Q: The target is a luciferase domain-containing protein from Acidobacteriota, possibly a single domain of it: MKHLKKLEDDVSTWPNISVHPHRFGGREFRFGSAEVGHIHAGGIVDIPFPRSVHDVLLAEGLAEEHRWVPNSGWITFRVRSRSEEDLRHAIWLMRLSYLRYVLKAATDPRKLFEQESEQLNLSPQFKSLLEPFVPRTANHVSTESLPA

The starting design is a 77-residue minibinder: MFPPPDNLSPKSLKKYNKLMKKLAKKLNKLAPKLSKKQLAKAGQKFMQKHFPDLDDPDNQTMDYAFGEYVELFLKRR

Folding the sequences together gives this model.
């Protein structure tokens, strides 16, 4: 499927992302050992989230409950053939999942979070929802120099 | 038949192997007595009991894999 190839090509360029086989011919994206999400034939994209994020995505109609793993952190989204909107939305969902991990590895997680929030055009609700992904710093004073 | 995902920590892999055997035995024992819908619920309860921390990436991976196993189990009946 042409759009799944575009999705894979895009996501595979993200820092620290590796691509692996997923059971039954799928492709899986990992940050280290942690799965960010995977794709199946027919345009099915499955992505794990913390339960709080999963619940808001479903409530806002931005993803579907996974058929086999309901009441979990897993969502499903179908990328219809030739739908550029679906492709962009799948990338957006995958980036949200990726954010959980890249923020933990970031030198300046607060700065990265603000940059990603703007690029992803996050609503105030989503920005607040993802705030816990930003690691707490041990710095108790205003930083007068850039983080190393 | 249903190999573990290759991204599990050694601790999670041990848990996977133990629990997959346990789930397989449970579903086979219940299958003559229960409908497909009841078996699906039994599998779901099993996953909820054993993978409660859904923020843990290994638990998310195992939860998905166990869901796949249950789905395939039900399709073969």
């Amino acid at each position: 499927m042409k759009h799944l190839k575009k999705l894979e090509d895009d996501v595979s360029t993200w820092p620290n992302i590796s691509v692996h086989p997923h059971r039954f011919g799928g492709r899986e994206f990992r940050f280290g050992s942690a799965e960010v999400g995977h794709i199946h034939a027919g345009g099915i994209v499955d992505i794990p989230f913390p339960r709080s994020v999963h619940d808001v995505l479903l409530a806002e109609g931005l993803a579907e409950e996974h058929r086999w793993v309901p009441n979990s952190g897993w969502i499903t989204f179908r990328v219809r053939s030739r739908s550029e909107e679906d492709l962009r939305h799948a990338i957006w969902l995958m980036r949200l999942s990726y954010l959980r991990y890249v923020l933990k590895a970031a030198t300046d997680p607060r700065k990265l979070f603000e940059q990603e929030s703007e690029q992803l055009n996050l609503s105030p609700q989503f920005k607040s929802l993802l705030e816990p992904f930003v690691p707490r710093t041990a710095n108790h004073v205003s930083t007068e120099s850039l983080p190393a | 038949m249903f190999p573990p995902p290759d991204n599990l920590s050694p601790k999670s892999l041990k848990k996977y192997n133990k629990l997959m055997k346990k789930l397989a035995k449970k579903l086979n024992k219940l299958a003559p007595k229960l409908s497909k819908k009841q078996l699906a619920k039994a599998g779901q309860k099993f996953m909820q009991k054993h993978f409660p921390d859904l923020d843990d990436p290994d638990n998310q991976t195992m939860d998905y894999a166990f869901g796949e196993y249950v789905e395939l189990f039900l399709k073969r009946r």

How does it sit?

A: The binder's third helix supplies much of the interface. Its P57 rests against target A34 and Y101, Q60 hydrogen-bonds to target F49, W74 and R100, Y64 lies among several target histidines, and E68 forms a salt bridge with target R23. The binder's N-terminal loop reaches target R23, R30 and S33, while its second helix and the following loop meet the target around P70 and P50. All structures and outcomes here come from computation, not from laboratory measurement.

Q: What does P57→D do in the binder's third helix?

A: Predicted affinity is much lower. The proline ring lies against target A34 and Y101, whereas the variant has no reliable placement. A charged carboxylate is probably a poor match for that largely nonpolar patch.

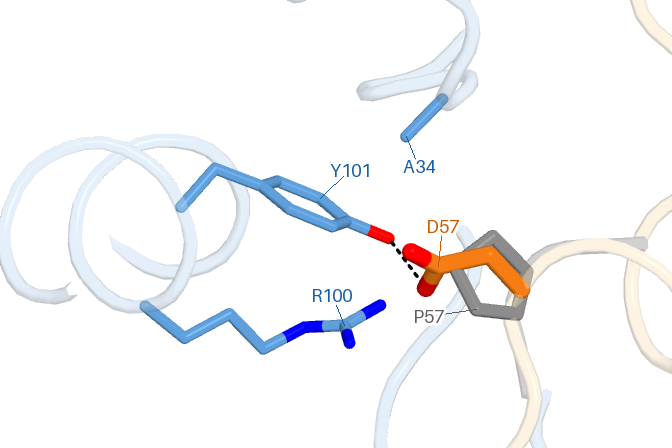
P57→D near target A34, R100 and Y101, with the old side chain gray, the new one orange and target residues blue. Each close-up shows one of several predicted models, with close polar atoms joined by dashes; the description keeps to bonds found in a majority of the models.

Q: And P52→S, in the loop before that helix?

A: This gives far lower predicted affinity, and the binding mode becomes uncertain. P52 has no consistent target contact, so contacts don't explain the loss. Its rigid ring may help shape the loop.

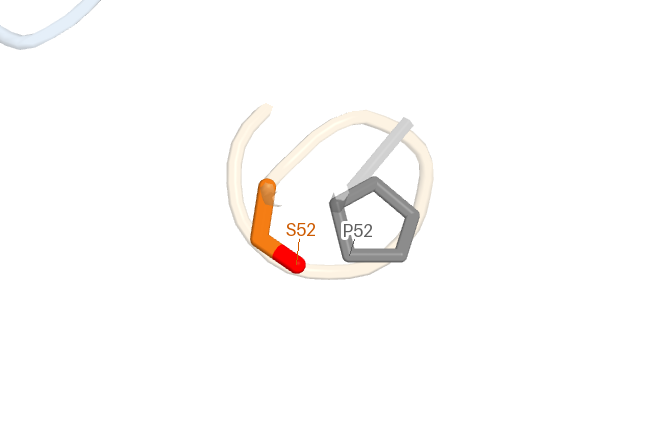
P52→S laid onto the earlier design's pose, with no target residue close enough to draw.

Q: What about S9→D in the binder's N-terminal loop?

A: Predicted affinity falls sharply, with no dependable model of the complex. The serine makes no lasting contact with the target, which leaves the cause unclear.

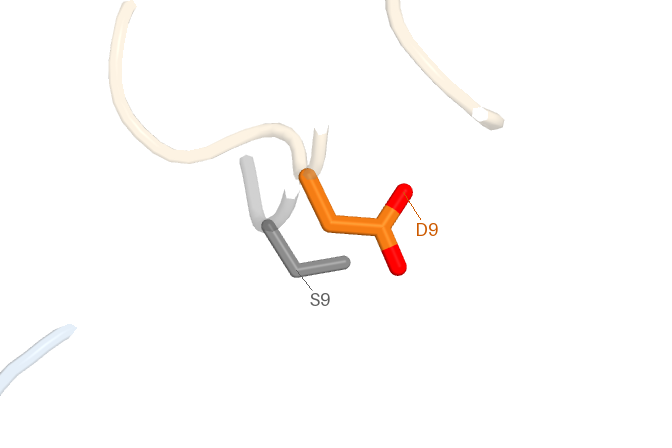
S9→D, with no target residue near enough to show.

Q: How does E68→P fare in the third helix?

A: It is far lower in predicted affinity. The glutamate pairs with target R23 and leans on target W68, while the variant finds no settled position. Proline removes the charge and lacks the backbone NH that a helix needs, so it may also distort the binding surface.

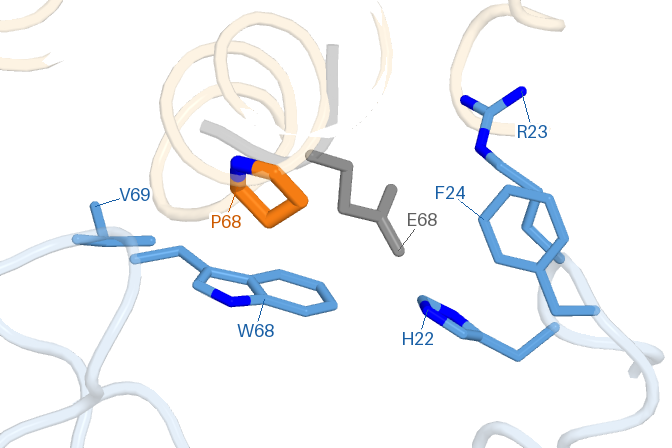
E68→P overlaid on the earlier pose, near target H22, R23, F24 and W68.

Q: Suppose P5→W, M47→L and D55→M are made together?

A: Predicted affinity is much lower, and the placement is unreliable. In the starting binder, P5 grazes target R23, M47 in the second helix has no steady partner, and loop residue D55 touches target P50 and bonds through its backbone to R100. No single substitution can be blamed.

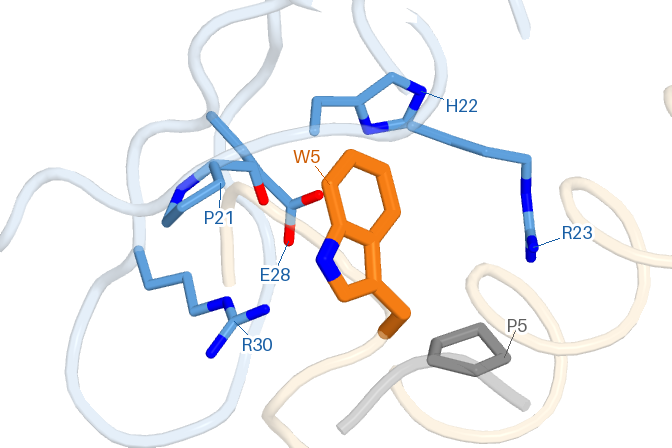
P5→W overlaid on the earlier pose, near target H22, R23, E28 and R30.

Q: What comes of F2→P, P57→D and E68→F?

A: The result is far lower predicted affinity, without a credible docked structure. Binder F2 and E68 both normally engage target R23. However, P57→D causes a large drop alone, so this variant says little about the other substitutions.

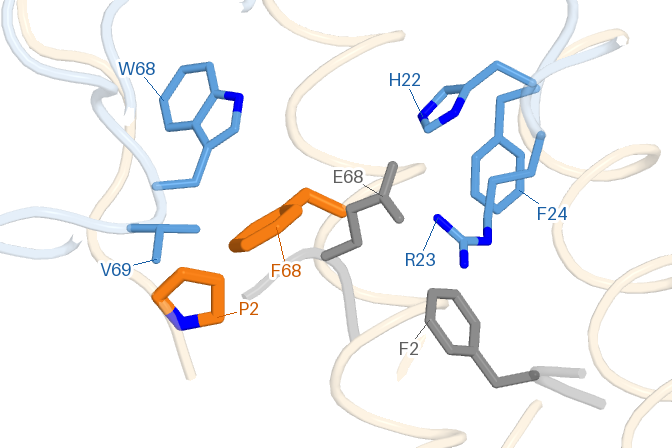
E68→F and F2→P, with target H22, R23, F24 and W68.

Q: And F2→E with P5→N and E71→D?

A: Predicted affinity drops steeply, and no clear arrangement emerges. The binder gives up the F2 ring against target R23 and the rigid P5 nearby, and shortens E71, which lies against target W68 from the third helix. Any of these could contribute.

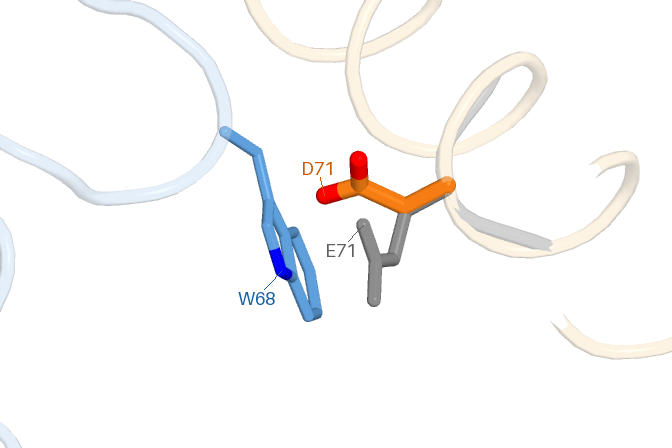
E71→D laid onto the earlier pose, beside target W68.

Q: What happens with F2→D, L54→T and Y64→L?

A: Predicted affinity is higher, and this becomes the working design. Binder D2 forms a salt bridge with target R23, replacing the ring contact. Loop residue T54 only brushes target F49, R51, N71 and S72, where leucine sat against S72. L64 gives up the tyrosine's hydrogen bonds to target H38, H40, D46 and H66 but stays against H66 and W74, and binder E68 gains contact with target F24. A smaller nonpolar side chain may let the helix seat better, though the substitutions' effects aren't separated here.

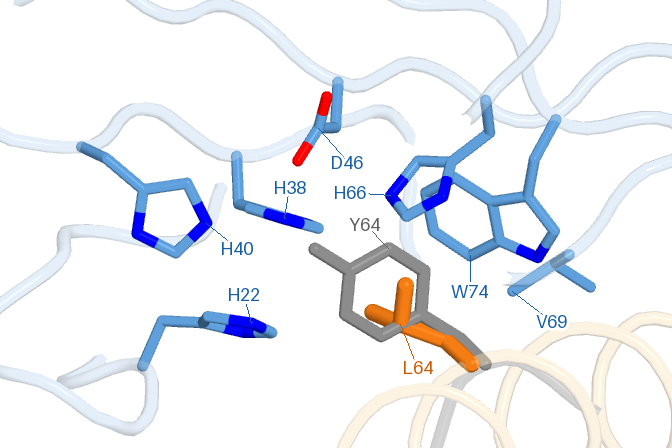
Y64→L among target H22, H38, H40, D46, H66 and W74.

Q: On that background, what does V70→A do in the third helix?

A: It lowers predicted affinity. Neither valine nor alanine holds a steady target contact in this comparison, so the contacts offer no explanation. The larger side chain might support the local packing.

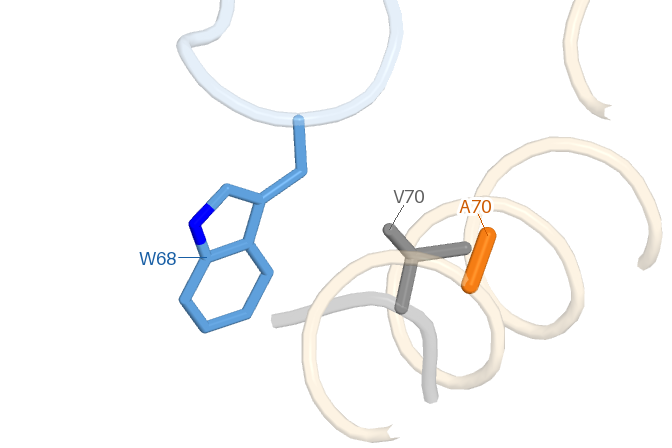
V70→A near target W68.

Q: What if D2→F restores the binder's original residue?

A: Predicted affinity is higher, so the working design now carries F2, T54 and L64. The salt bridge to target R23 gives way to a ring contact, and binder P57 loses touch with target A34. An aromatic ring can lie along arginine's flat charged group, which may be worth more than an exposed ion pair. The earlier gain therefore seems to come from T54, L64 or both.

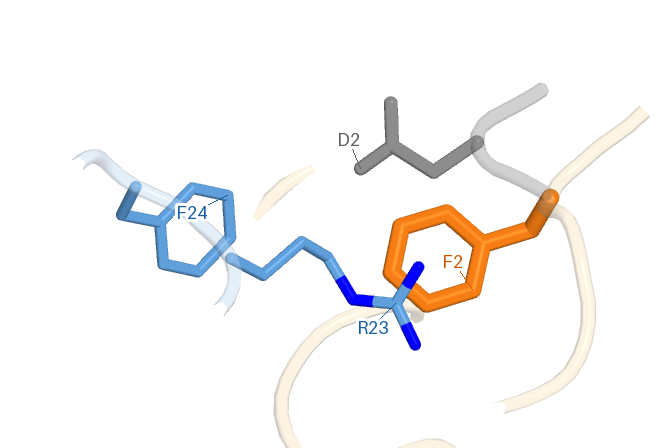
D2→F beside target R23 and F24.

Q: How about L64→P?

A: That variant has much lower predicted affinity and no trustworthy pose. Leucine nestles against target H38, H66 and W74. Proline cannot reach as far and probably kinks the helix in the middle of the interface.

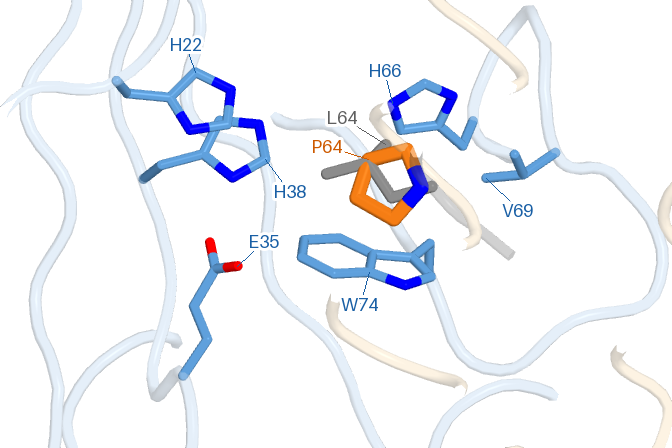
L64→P with target H22, H38, H66, V69 and W74.

Q: And the combination of T54→D, P57→D and E68→W?

A: Predicted affinity is far lower, and the position on the target is unresolved. In the working design, T54 skims the target near R51 and S72, P57 meets Y101, and E68 bonds to H22 and R23. With P57→D included again, the other substitutions cannot be judged.

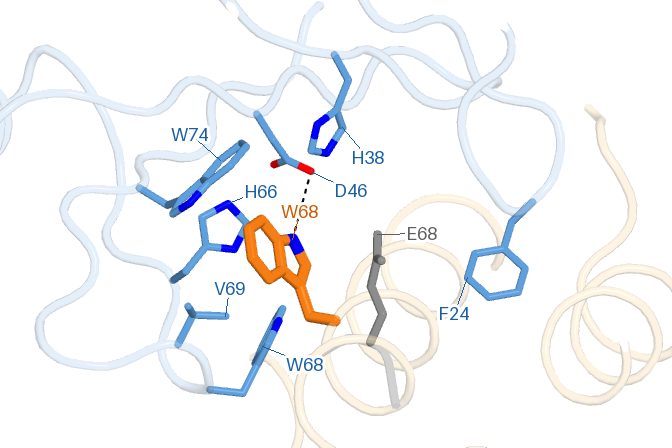
E68→W with target F24, H38, H66, W68 and W74.

Q: What do F2→M, N7→D and Q48→E give?

A: They bring a large fall in predicted affinity, with no well-defined complex. Binder F2 lies on target R23, loop residue N7 touches R30 and hydrogen-bonds to the S33 backbone, and Q48 in the second helix grazes P70 and N71. Losing the ring or an amide's hydrogen-bond donor could matter, but the effects are entangled.

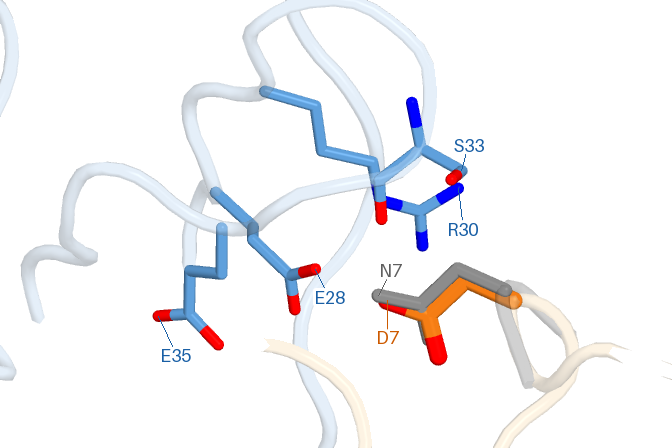
N7→D near target E28, R30, S33 and E35.

Q: What does E68→F do by itself?

A: Predicted affinity is lower. Phenylalanine still touches target R23, F24 and W68, but loses the glutamate's salt bridge to R23 and hydrogen bond to H22. The bonds from binder P3 to target R23 and binder E71 to target W68 also vanish, although P57 regains target A34. Nonpolar contact apparently cannot replace the polar interactions.

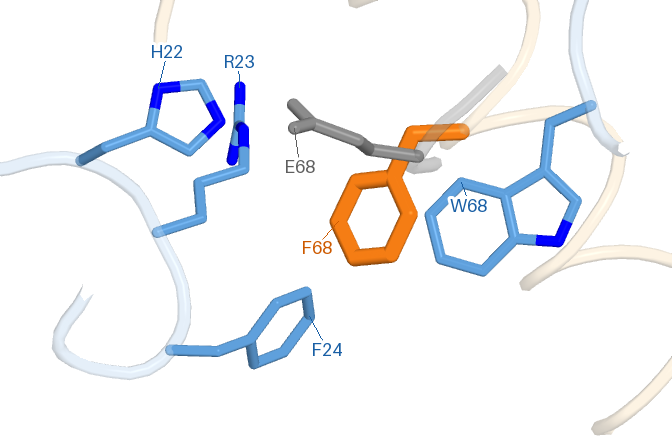
E68→F against target H22, R23, F24 and W68.

Q: What about D63→A in the third helix?

A: Predicted affinity is higher, and A63 joins the working design. The aspartate only skims target V69, S72 and W74, and alanine remains lightly in touch with V69 and S72. The larger changes are nearby: binder Q48 bonds to the backbone of target P70, P52 bonds through its backbone to target R51, and T54 settles against target P50. Binder D55 loses its contacts with target P50, R51 and R100. Removing a charge with no partner may let this region fit more closely.

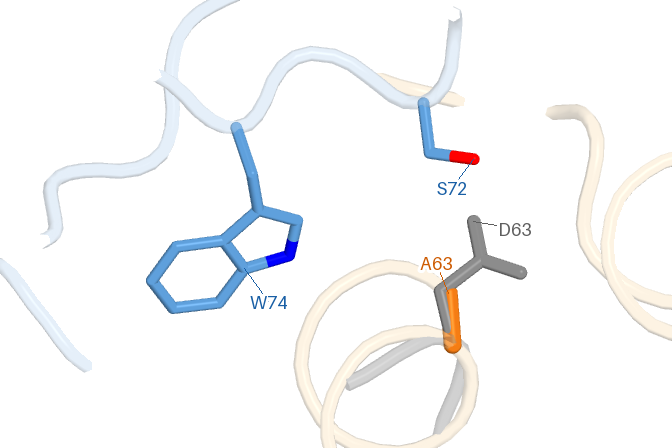
D63→A near target S72 and W74.

Q: How does E68→Q compare?

A: Predicted affinity is essentially unchanged, so the working design keeps E68. Glutamine preserves the hydrogen bond to target H22 and the contacts with R23 and F24, replacing the R23 salt bridge with a hydrogen bond. Taken with the phenylalanine result, this suggests that hydrogen bonding matters more here than charge.

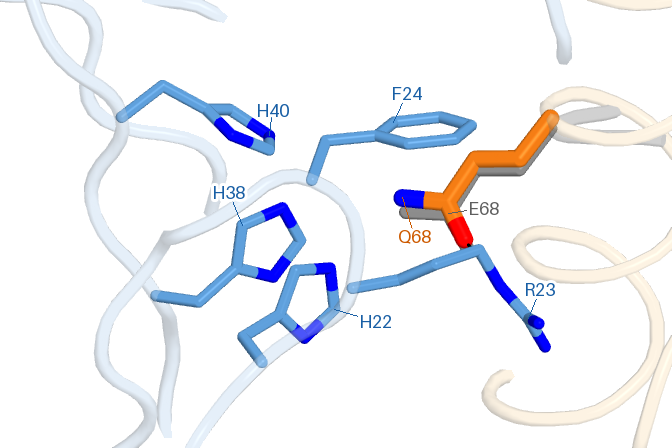
E68→Q with target H22, R23, F24, H38 and H40.

Q: And Q48→D in the second helix?

A: Predicted affinity stays about level, and Q48 is retained. The glutamine's bond to the backbone of target P70 is exchanged for an aspartate that touches and hydrogen-bonds to target N71. Binder Q44 also gains a bond to the backbone of target R67. The trade appears to be even.

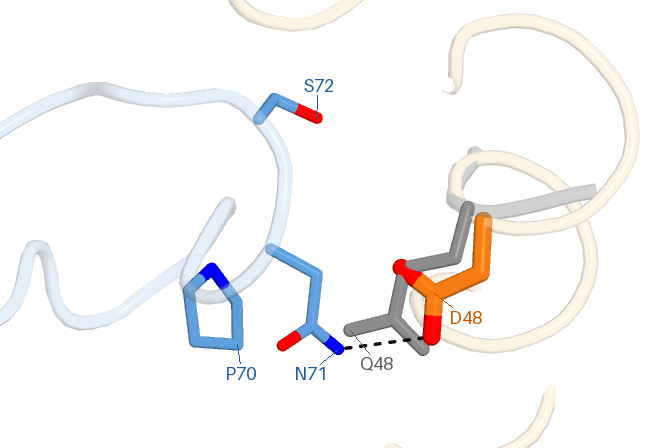
Q48→D beside target P70, N71 and S72.

Q: Which design is best overall?

A: The working design with L54→T, D63→A and Y64→L. Its predicted affinity is much higher than the starting design's, and its interface is modelled with confidence. Its sequence is: MFPPPDNLSPKSLKKYNKLMKKLAKKLNKLAPKLSKKQLAKAGQKFMQKHFPDTDDPDNQTMALAFGEYVELFLKRR

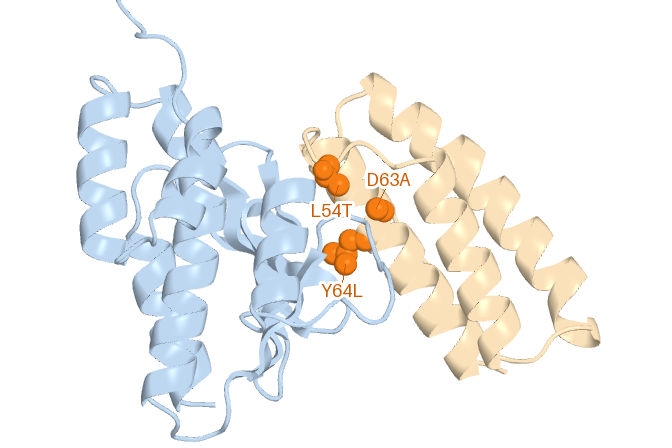
The whole final complex, with the target pale blue, the binder pale orange and side chains that differ from the start as orange spheres.

Q: What does this target want from a binder?

A: The predictions favor an unbroken third helix with proline at 57 against target A34 and Y101, a small uncharged residue at 63, and leucine at 64 against target H38, H66 and W74. Position 68 suits glutamate or glutamine, able to bond to target H22 and R23. Binder Q60, never varied, ties into target F49, S72, W74 and R100, while binder V70, E71 and L74 gather around target W68 in the final model.

Outside that helix, the predictions prefer phenylalanine to aspartate at binder position 2, against target R23, with D6 and N7 holding target R30 and S33. Binder T54 bonds to target R51 and R100, though its benefit is not separated from that of L64. Position 48 accepts glutamine or aspartate facing the target's P70–N71 loop.

They disfavor proline at binder 64 or 68, aspartate at 57, phenylalanine at 68 and alanine at 70. S9→D and P52→S are also best avoided, a reminder that residues without steady target contacts can still matter to predicted affinity.